The target is a cupredoxin domain-containing protein from Pontibacter, possibly just one domain of it. The site is mostly a surface of beta strands, with a few loop residues alongside.

Target sequence: MKNTLLLLCCLTLLNGLLPSFGSSSLGSHRVEIVQMRFQPAELSVKKGDTVVFVNKDVVTHNVTEESGKSWKSPALASGESWIVVVSRTSDYYCSFHPMMKGKILIE

The binder is a 115-residue nanobody, starting from this sequence: QVQLQESGGGLVQAGGSLRLSCAASGSLGDKIFWTWYRQAPGKQREWVATMDPRNVTLYASSVEGRFTLSRDNAKNTVYLQMNSLKPEDTAVYYCNLQQGNTKYWGQGTQVTVSS

This is the structural model for those sequences.
């Protein structure tokens, strides 16, 4: 009984590929807020990737998805960060400084 | 609510290693992000590393290759393994947990790297 189950597992693990398929298909990306800009201003990611926004300015910022229906960070003091998992192409801005704009594109 | 307790800081010579721990207590959801920050005296707080709910990790370029985040779900604890430490890594290290728009902070643990 146990030996039969082990043989089936060995066949499925012949190349040890089950844990390796779909490896790091998800990524994490950093967007810095510096000099009143998002850096990079355009970021291409895969659906389900994580984006970490890091405020490197001395003034407070946030990140607000433009439709208002997805995500909006709280105020981010200098040095603070905020994290979102991205599922769709998104235009965003800082609601304290609306001229500051960024874009996340789904590949 | 959530409370965070850091530990594992200390004095170490350059080239050495330390492992920081951050243990969470309280009500944790399933969509939490763990982040380590550090702050040296007179400097702006610096983001160091983040782990998302699926254990995907991201590191600041200054620490990538030297620092490793890991997680023990049974203990609600994350670890920051810090190898090849440099004097510039000297700082108070803070654990942060983000759940939705709410952030929880630890009190910090001092890491001092002597040359």
């Amino acid at each position: 009984m146990k030996n039969t189950l082990l043989l089936l597992c060995c066949l499925t693990l012949l190349n040890g590929l089950l844990p390796s398929f779909g490896s790091s298909s998800l990524g994490s990306h950093r967007v810095e807020i510096v000099q009143m800009r998002f850096q990079p201003a355009e970021l291409s990611v895969k659906k389900g990737d994580t984006v970490v926004f890091v405020n490197k300015d001395v003034v407070t910022h946030n990140v607000t998805e433009e439709s208002g229906k997805s995500w909006k960070s709280p105020a981010l003091a200098s040095g603070e960060s905020w994290i979102v998992v991205v599922s769709r192409t998104s235009d965003y801005y800082c609601s304290f400084h609306p001229m500051m704009k960024g874009k996340i594109l789904i590949e | 609510q959530v409370q965070l307790q850091e530990s594992g800081g200390g004095l170490v010579q350059a080239g050495g290693s330390l492992r920081l721990s951050c243990a969470a207590s309280g009500s944790l959801g399933d969509k939490i992000f763990w982040t380590w920050y550090r702050q040296a005296p007179g400097k702006q707080r610096e983001w160091v590393a983040t782990m998302d709910p699926r254990n995907v990790t991201l590191y600041a370029s200054s620490v990538e290759g030297r620092f490793t985040l890991s997680r023990d779900n049974a203990k609600n604890t994350v670890y920051l393994q810090m190898n090849s430490l440099k004097p510039e890594d000297t700082a108070v290290y803070y654990c942060n947990l983000q759940q939705g728009n709410t952030k929880y902070w630890g009190q910090g643990t001092q890491v001092t790297v002597s040359s």

Both chains are numbered sequentially, without an antibody numbering scheme. The site takes in target Leu26 to Arg30, Gly48 to Val54 and Ser78 to Val85, and the starting nanobody meets it with its three CDR loops and some framework. No measured affinities support what follows: the structures and outcomes are all predictions.

Q: What happens with Phe33Leu in CDR1 and Thr50Asn in CDR2?

A: The variant is predicted to bind worse than the start. Binder Phe33 rests against target Ile83 and Val85, and binder Thr50 against target Val52 and Ile83. Asparagine may suit that greasy patch less well than threonine with its methyl group, but the variant has no reliable pose to confirm it.

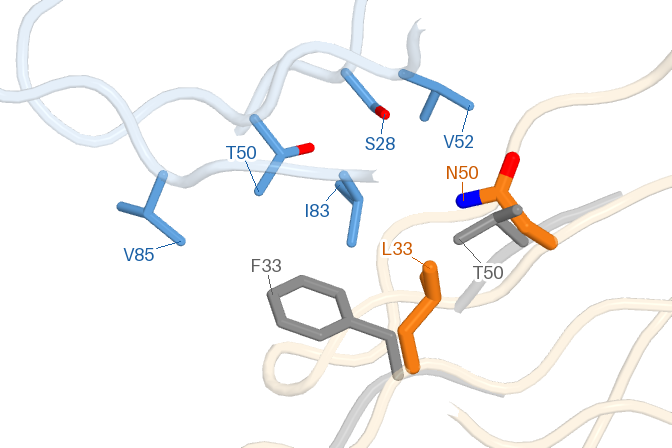
Phe33Leu and Thr50Asn near target Val52, Ile83 and Val85, with old side chains gray, new ones orange and target residues blue. Here and below, any dashes link polar atoms that lie close in one sampled model; the discussion ignores those that don't recur across predictions.

Q: How about Val56Gln in CDR2 with Asn101Val in CDR3?

A: Predicted binding is weaker. Binder Val56 touches target Leu26, while binder Asn101 hydrogen bonds to target Trp82 and the backbone of Lys72. One substitution makes a hydrophobic contact polar, and the other removes a hydrogen-bonding side chain. With the variant's placement uncertain, either could be responsible.

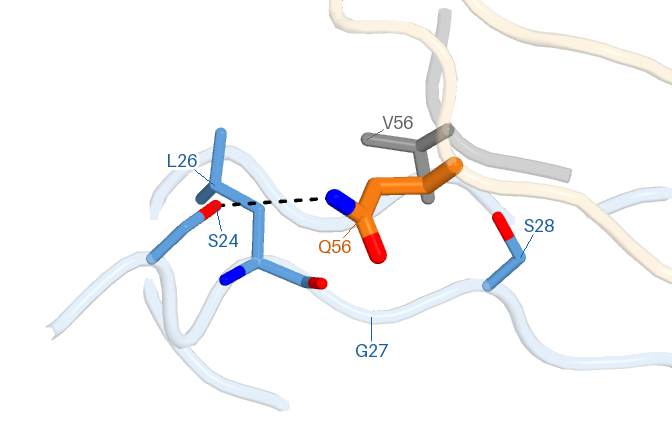
Val56Gln beside target Leu26, Gly27 and Ser28.

Q: What comes of Thr35Gly in CDR1 with Arg54Gln and Leu58Tyr in CDR2?

A: The calculation strongly disfavors them. Binder Thr35 only grazes the target, but Arg54 lies against target Leu26 and hydrogen bonds to the Gly48 backbone, and binder Leu58 nestles among target Ser28, His29, Arg30 and Val52. Glutamine may be too short and tyrosine too bulky, though no dependable pose emerges to check.

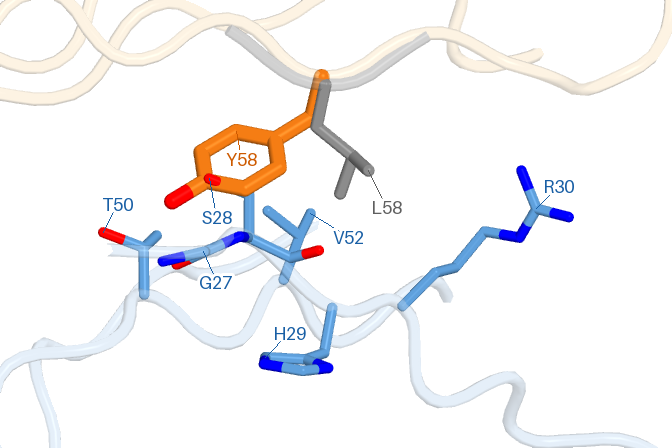
Leu58Tyr, laid onto the earlier design's pose, near target Ser28, His29, Arg30 and Val52.

Q: And Phe33Tyr in CDR1 with Asp52Arg and Tyr59Phe in CDR2?

A: This variant is predicted to bind far worse. Binder Asp52 hydrogen bonds to target Thr50, and arginine is both much longer and opposite in charge. Binder Tyr59 bonds to target Arg30 through its backbone, which phenylalanine could also do. Position 52 is a plausible suspect, but the new contacts cannot be modelled with confidence.

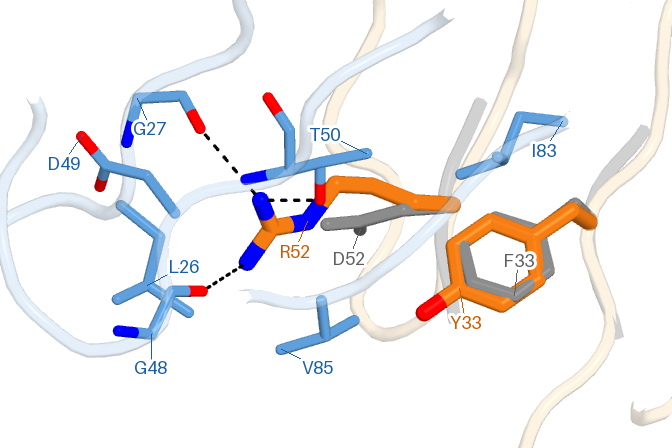
Asp52Arg and Phe33Tyr near target Thr50, Ile83 and Val85.

Q: What do Asp52Glu and Arg54Tyr do together in CDR2?

A: They weaken predicted binding, and the pose is again uncertain. Glutamate keeps the charge but may overshoot target Thr50, while tyrosine lacks the flexible, charged tip that arginine can offer the target's Gly48 backbone.

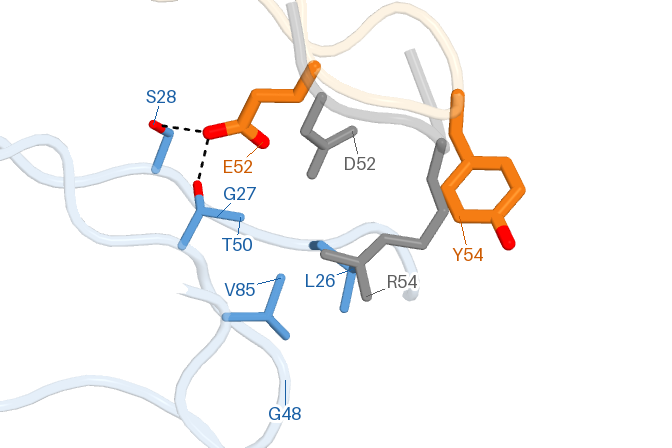
Asp52Glu and Arg54Tyr near target Leu26, Gly48 and Thr50.

Q: How does CDR1 respond to Ile32Leu and Phe33Asn?

A: The variant is predicted to bind better and becomes the best design so far. Binder position 32 makes no lasting target contact either way. Asn33 keeps the contact with target Ile83 but gives up Val85, and binder Arg54 gains hydrogen bonds to target Thr50 and the Gly27 backbone. Perhaps the smaller side chain lets CDR2 settle, although the two substitutions cannot be separated.

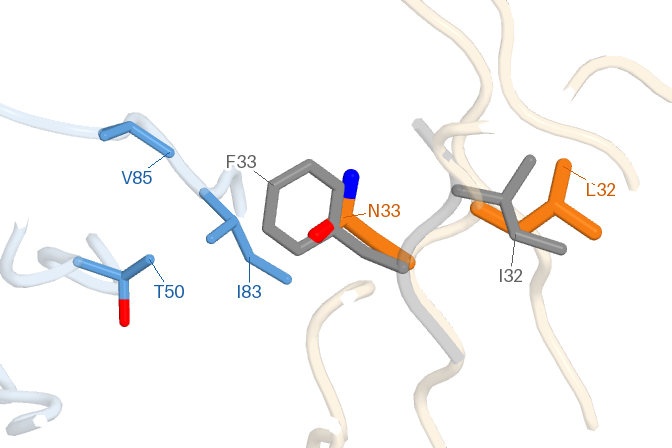
Phe33Asn and Ile32Leu near target Thr50, Ile83 and Val85.

Q: With Leu32 and Asn33 carried forward, how do Asp52Glu and Arg54Tyr fare?

A: Predicted binding is much weaker than for the best design so far, with no trustworthy pose. Binder Asp52 and Arg54 both hydrogen bond to target Thr50 in this background, and Arg54 also reaches the target backbone at Gly27 and Gly48. The pair may now have more to disrupt.

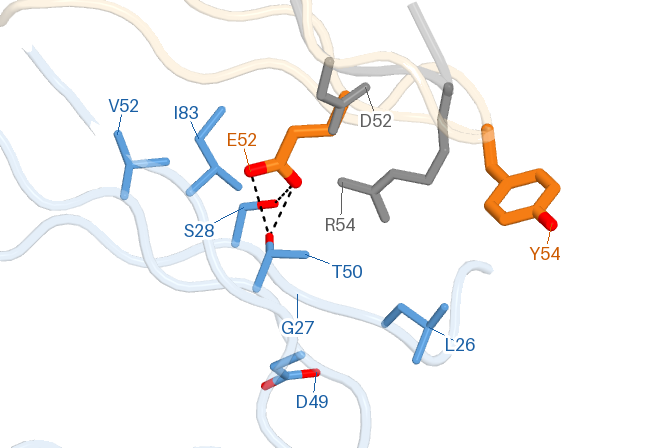
Arg54Tyr and Asp52Glu near target Leu26, Gly27, Asp49 and Thr50.

Q: What about Pro53Phe and Asn55Gly, also in CDR2?

A: The calculation strongly favors this variant, and both substitutions are kept. Neither original residue has a consistent target contact. Binder Phe53 now lies against target Val85, and binder Gln98 adds side-on contact with target Ile83. The ring probably helps by covering hydrophobic surface. Gly55 stays off the target but may ease the loop's turn, so the credit could be shared.

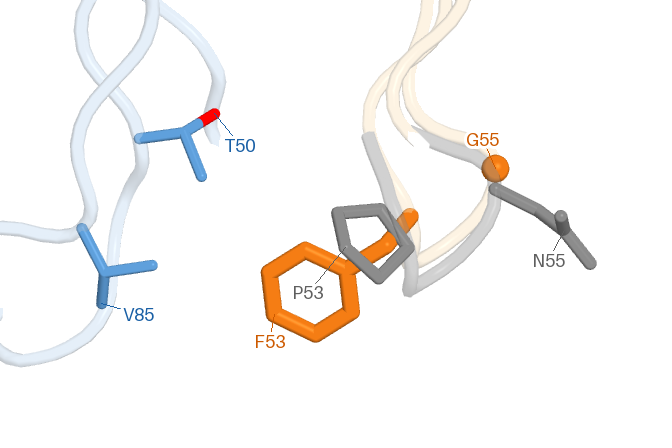
Pro53Phe and Asn55Gly near target Thr50 and Val85.

Q: What follows from Asn33His in CDR1 and Gln98His in CDR3?

A: The variant is predicted to bind far worse. Binder His33 still touches target Ile83. Binder His98, however, leans on target Trp82 and loses both glutamine's contact with Ile83 and its hydrogen bond to that residue's backbone. A rigid ring may be unable to reach the strand as the flexible amide does.

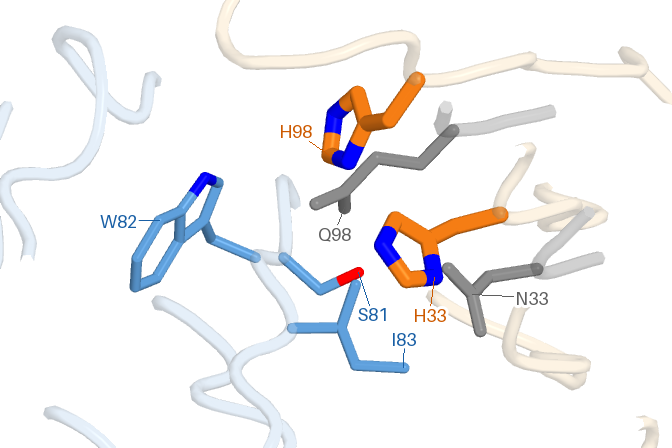
Gln98His and Asn33His near target Ser81, Trp82 and Ile83.

Q: What if Asp52Glu is paired with Tyr59Ala?

A: Predicted binding is much weaker. Binder Ala59 retains the backbone hydrogen bond to target Arg30. Binder Glu52 still touches target Thr50 but no longer hydrogen bonds to it, and neither does binder Arg54. The binder's own Thr50 also loses target Val52. This suggests that aspartate's exact length matters, though removing the tyrosine ring could contribute.

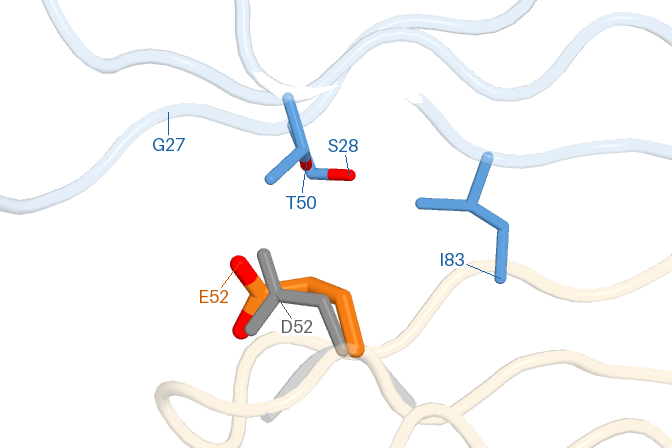
Asp52Glu near target Gly27, Ser28 and Thr50.

Q: How do Phe53Tyr and Gly55Asn in CDR2 combine with Lys103Gln in CDR3?

A: The combination is heavily disfavored by the calculation. Binder Tyr53 keeps target Val85, and Asn55 remains off the target. Binder Gln103 holds the hydrogen bond to the target's Ser81 backbone and touches Trp82, but lacks the charge for lysine's salt bridge with Glu80. Some contacts appear elsewhere, while binder Arg54 loses its bond to target Gly27 and binder Asn101 its bonds to target Lys72 and Trp82. The lost charge and the lost glycine are both possible causes.

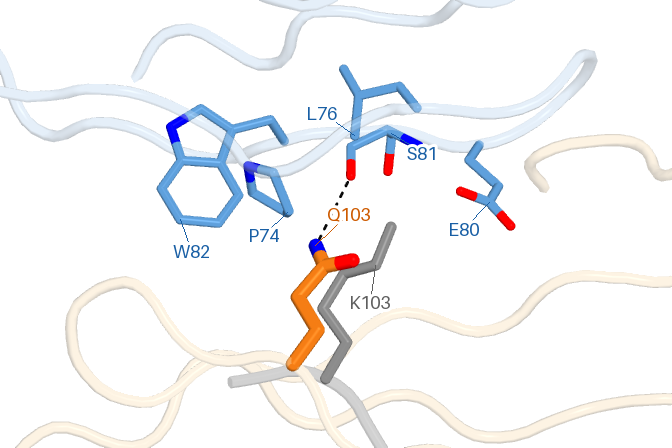
Lys103Gln near target Glu80, Ser81 and Trp82.

Q: What is the effect of Lys31Ile, Leu32Val and Asn33Gly in CDR1?

A: Predicted binding is stronger, making this the best design so far. Binder position 31 stays away from the target. Gly33 only brushes target Ile83, but Val32 now meets it, so the smaller residues may let the loop sit differently. Binder Gln98 and Lys103 gain contact with target Trp82. Binder Asn101 loses its hydrogen bonds to target Lys72 and Trp82, which suggests they are dispensable here.

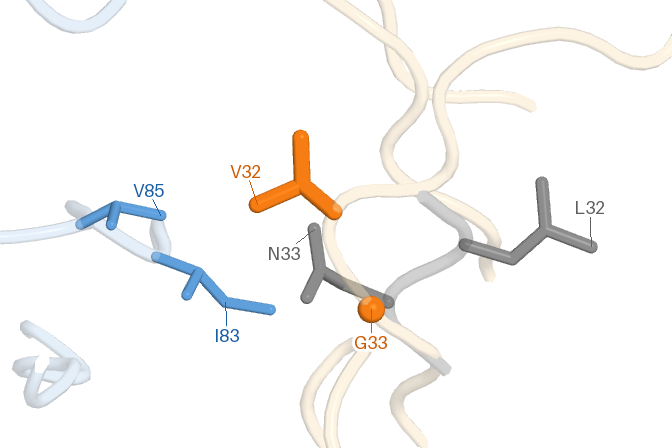
Leu32Val and Asn33Gly near target Ile83 and Val85, with the old binder laid onto the new pose.

Q: Building on Ile31, Val32 and Gly33, what do Thr50Gln and Arg54Tyr do?

A: The variant is predicted to bind far worse. Binder Gln50 keeps target Val52 and Ile83 and adds a hydrogen bond to Ser28. Binder Tyr54 retains only target Leu26, giving up arginine's hydrogen bonds to Gly27, Gly48 and Thr50 and the salt bridge it now makes with Asp49. Binder Phe53 and Leu58 also lose target Val85 and Val52, respectively. The missing polar network is the likeliest explanation.

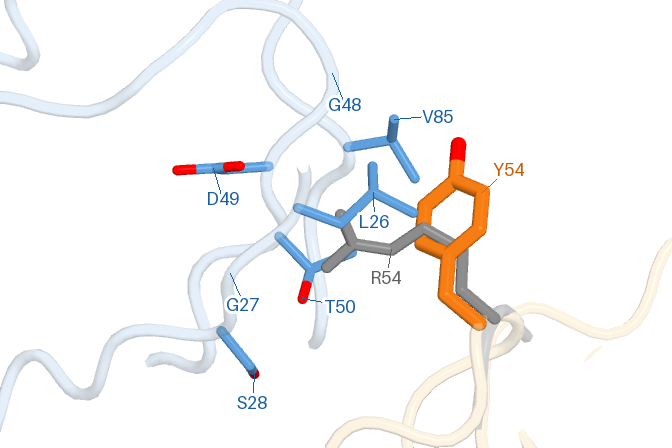
Arg54Tyr near target Leu26, Gly27, Gly48, Asp49 and Thr50.

Q: How about Asp52Gln in CDR2 with Gln98Val in CDR3?

A: Predicted binding is far weaker, and the variant cannot be placed reliably. Glutamine is longer than the aspartate that bonds to target Thr50, and it is uncharged. Valine has no side-chain group to bond with the target's Ile83 backbone. Either substitution could undo a polar anchor.

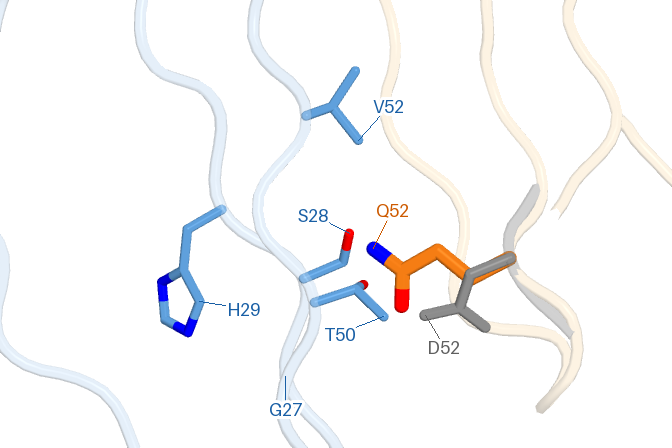
Asp52Gln, laid onto the earlier design's pose, near target Ser28, Thr50 and Val52.

Q: And Gly33Glu together with Asp52Asn?

A: The calculation strongly disfavors the pair and yields no firm pose. Glutamate brings bulk and charge to a binder position bordering hydrophobic target Ile83. Asparagine has aspartate's size without its charge, so shape alone may not suffice beside target Thr50, but this variant cannot settle that.

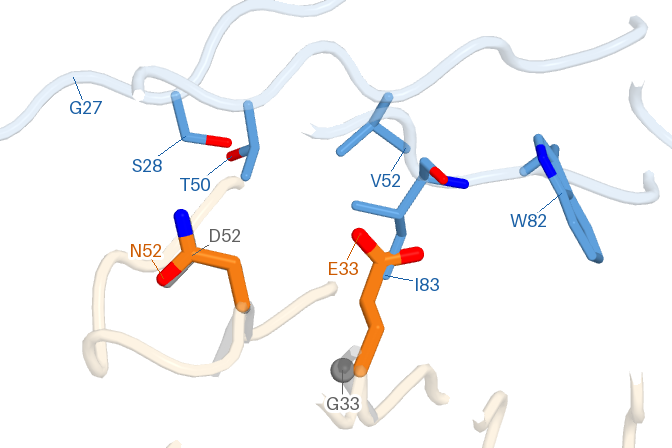
Asp52Asn and Gly33Glu, laid onto the earlier design's pose, near target Thr50 and Ile83.

Q: What happens with Leu58Phe in CDR2 and Thr102Ile in CDR3?

A: This variant is predicted to bind much worse. Binder position 102 only skims target Trp82, before and after. Binder Phe58 keeps target His29 and Val52 but loses Ser28 and Arg30. Although binder Phe53 gains target Thr50, Arg54 loses target Leu26 and its bond to Gly48. The larger ring may be nudging CDR2 out of place.

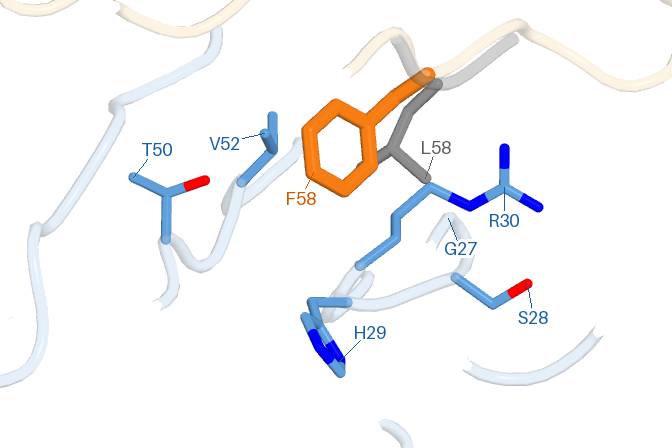
Leu58Phe among target Ser28, His29, Arg30 and Val52.

Q: What if Leu58Phe comes with Thr102Ser instead?

A: Predicted binding is again far weaker. Binder Ser102 makes the same glancing contact with target Trp82. Binder Phe58 keeps target Ser28 this time but still loses Arg30, and again binder Phe53 gains target Thr50 while Arg54 loses Leu26. Similar results with such different residues at 102 point to Leu58Phe as the probable cause.

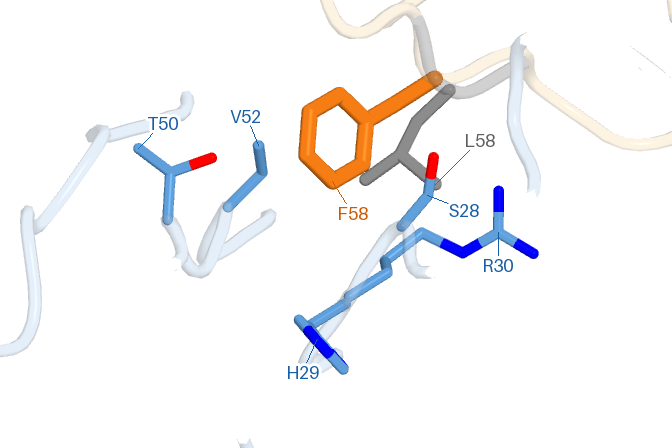
Leu58Phe near target Ser28, His29, Arg30 and Thr50.

The best design overall carries Lys31Ile, Ile32Val, Phe33Gly, Pro53Phe and Asn55Gly. It is predicted to bind far better than the start, with a confidently modelled interface.

Final sequence: QVQLQESGGGLVQAGGSLRLSCAASGSLGDIVGWTWYRQAPGKQREWVATMDFRGVTLYASSVEGRFTLSRDNAKNTVYLQMNSLKPEDTAVYYCNLQQGNTKYWGQGTQVTVSS

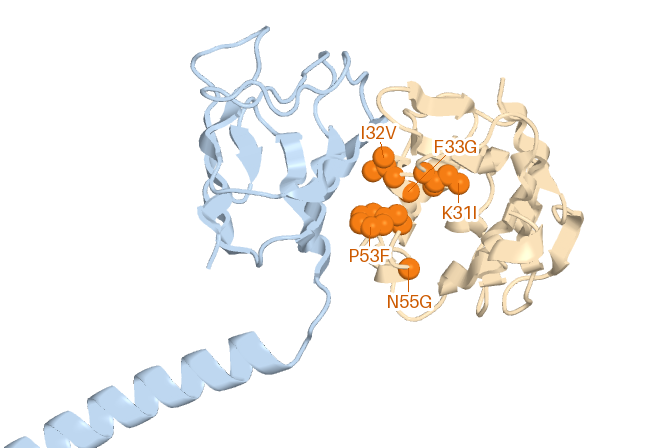
The final complex, with the target pale blue, the binder pale orange and side chains that differ from the start as orange spheres.

So what does this target want? The predictions favor a CDR2 with short, acidic Asp52 at target Thr50 and long, basic Arg54 reaching target Asp49, Thr50 and the nearby backbone. Every variant replacing either is disfavored, though each also carries another substitution. Around them, the predictions favor Phe53 over target Val85, glycine at 55, compact Thr50 against target Val52 and Ile83, Val56 by target Leu26, and Leu58 against target Ser28 to Arg30.

In CDR1, they favor a small residue at 33 and valine at 32, beside target Ile83. In CDR3, they favor flexible hydrogen-bond donors, with Gln98 and Lys103 reaching the target backbone at Ile83 and Ser81 while flanking Trp82. The framework completes the modelled interface: Tyr37 hydrogen bonds to target Ser81, Arg45 and Trp105 meet target Glu80, and Trp47 rests on target Arg30 and Val54.

The calculations suggest avoiding aromatic rings at binder positions 54 and 58, bulk or charge at 33, a longer or uncharged side chain at 52, and the loss of the glutamine at 98.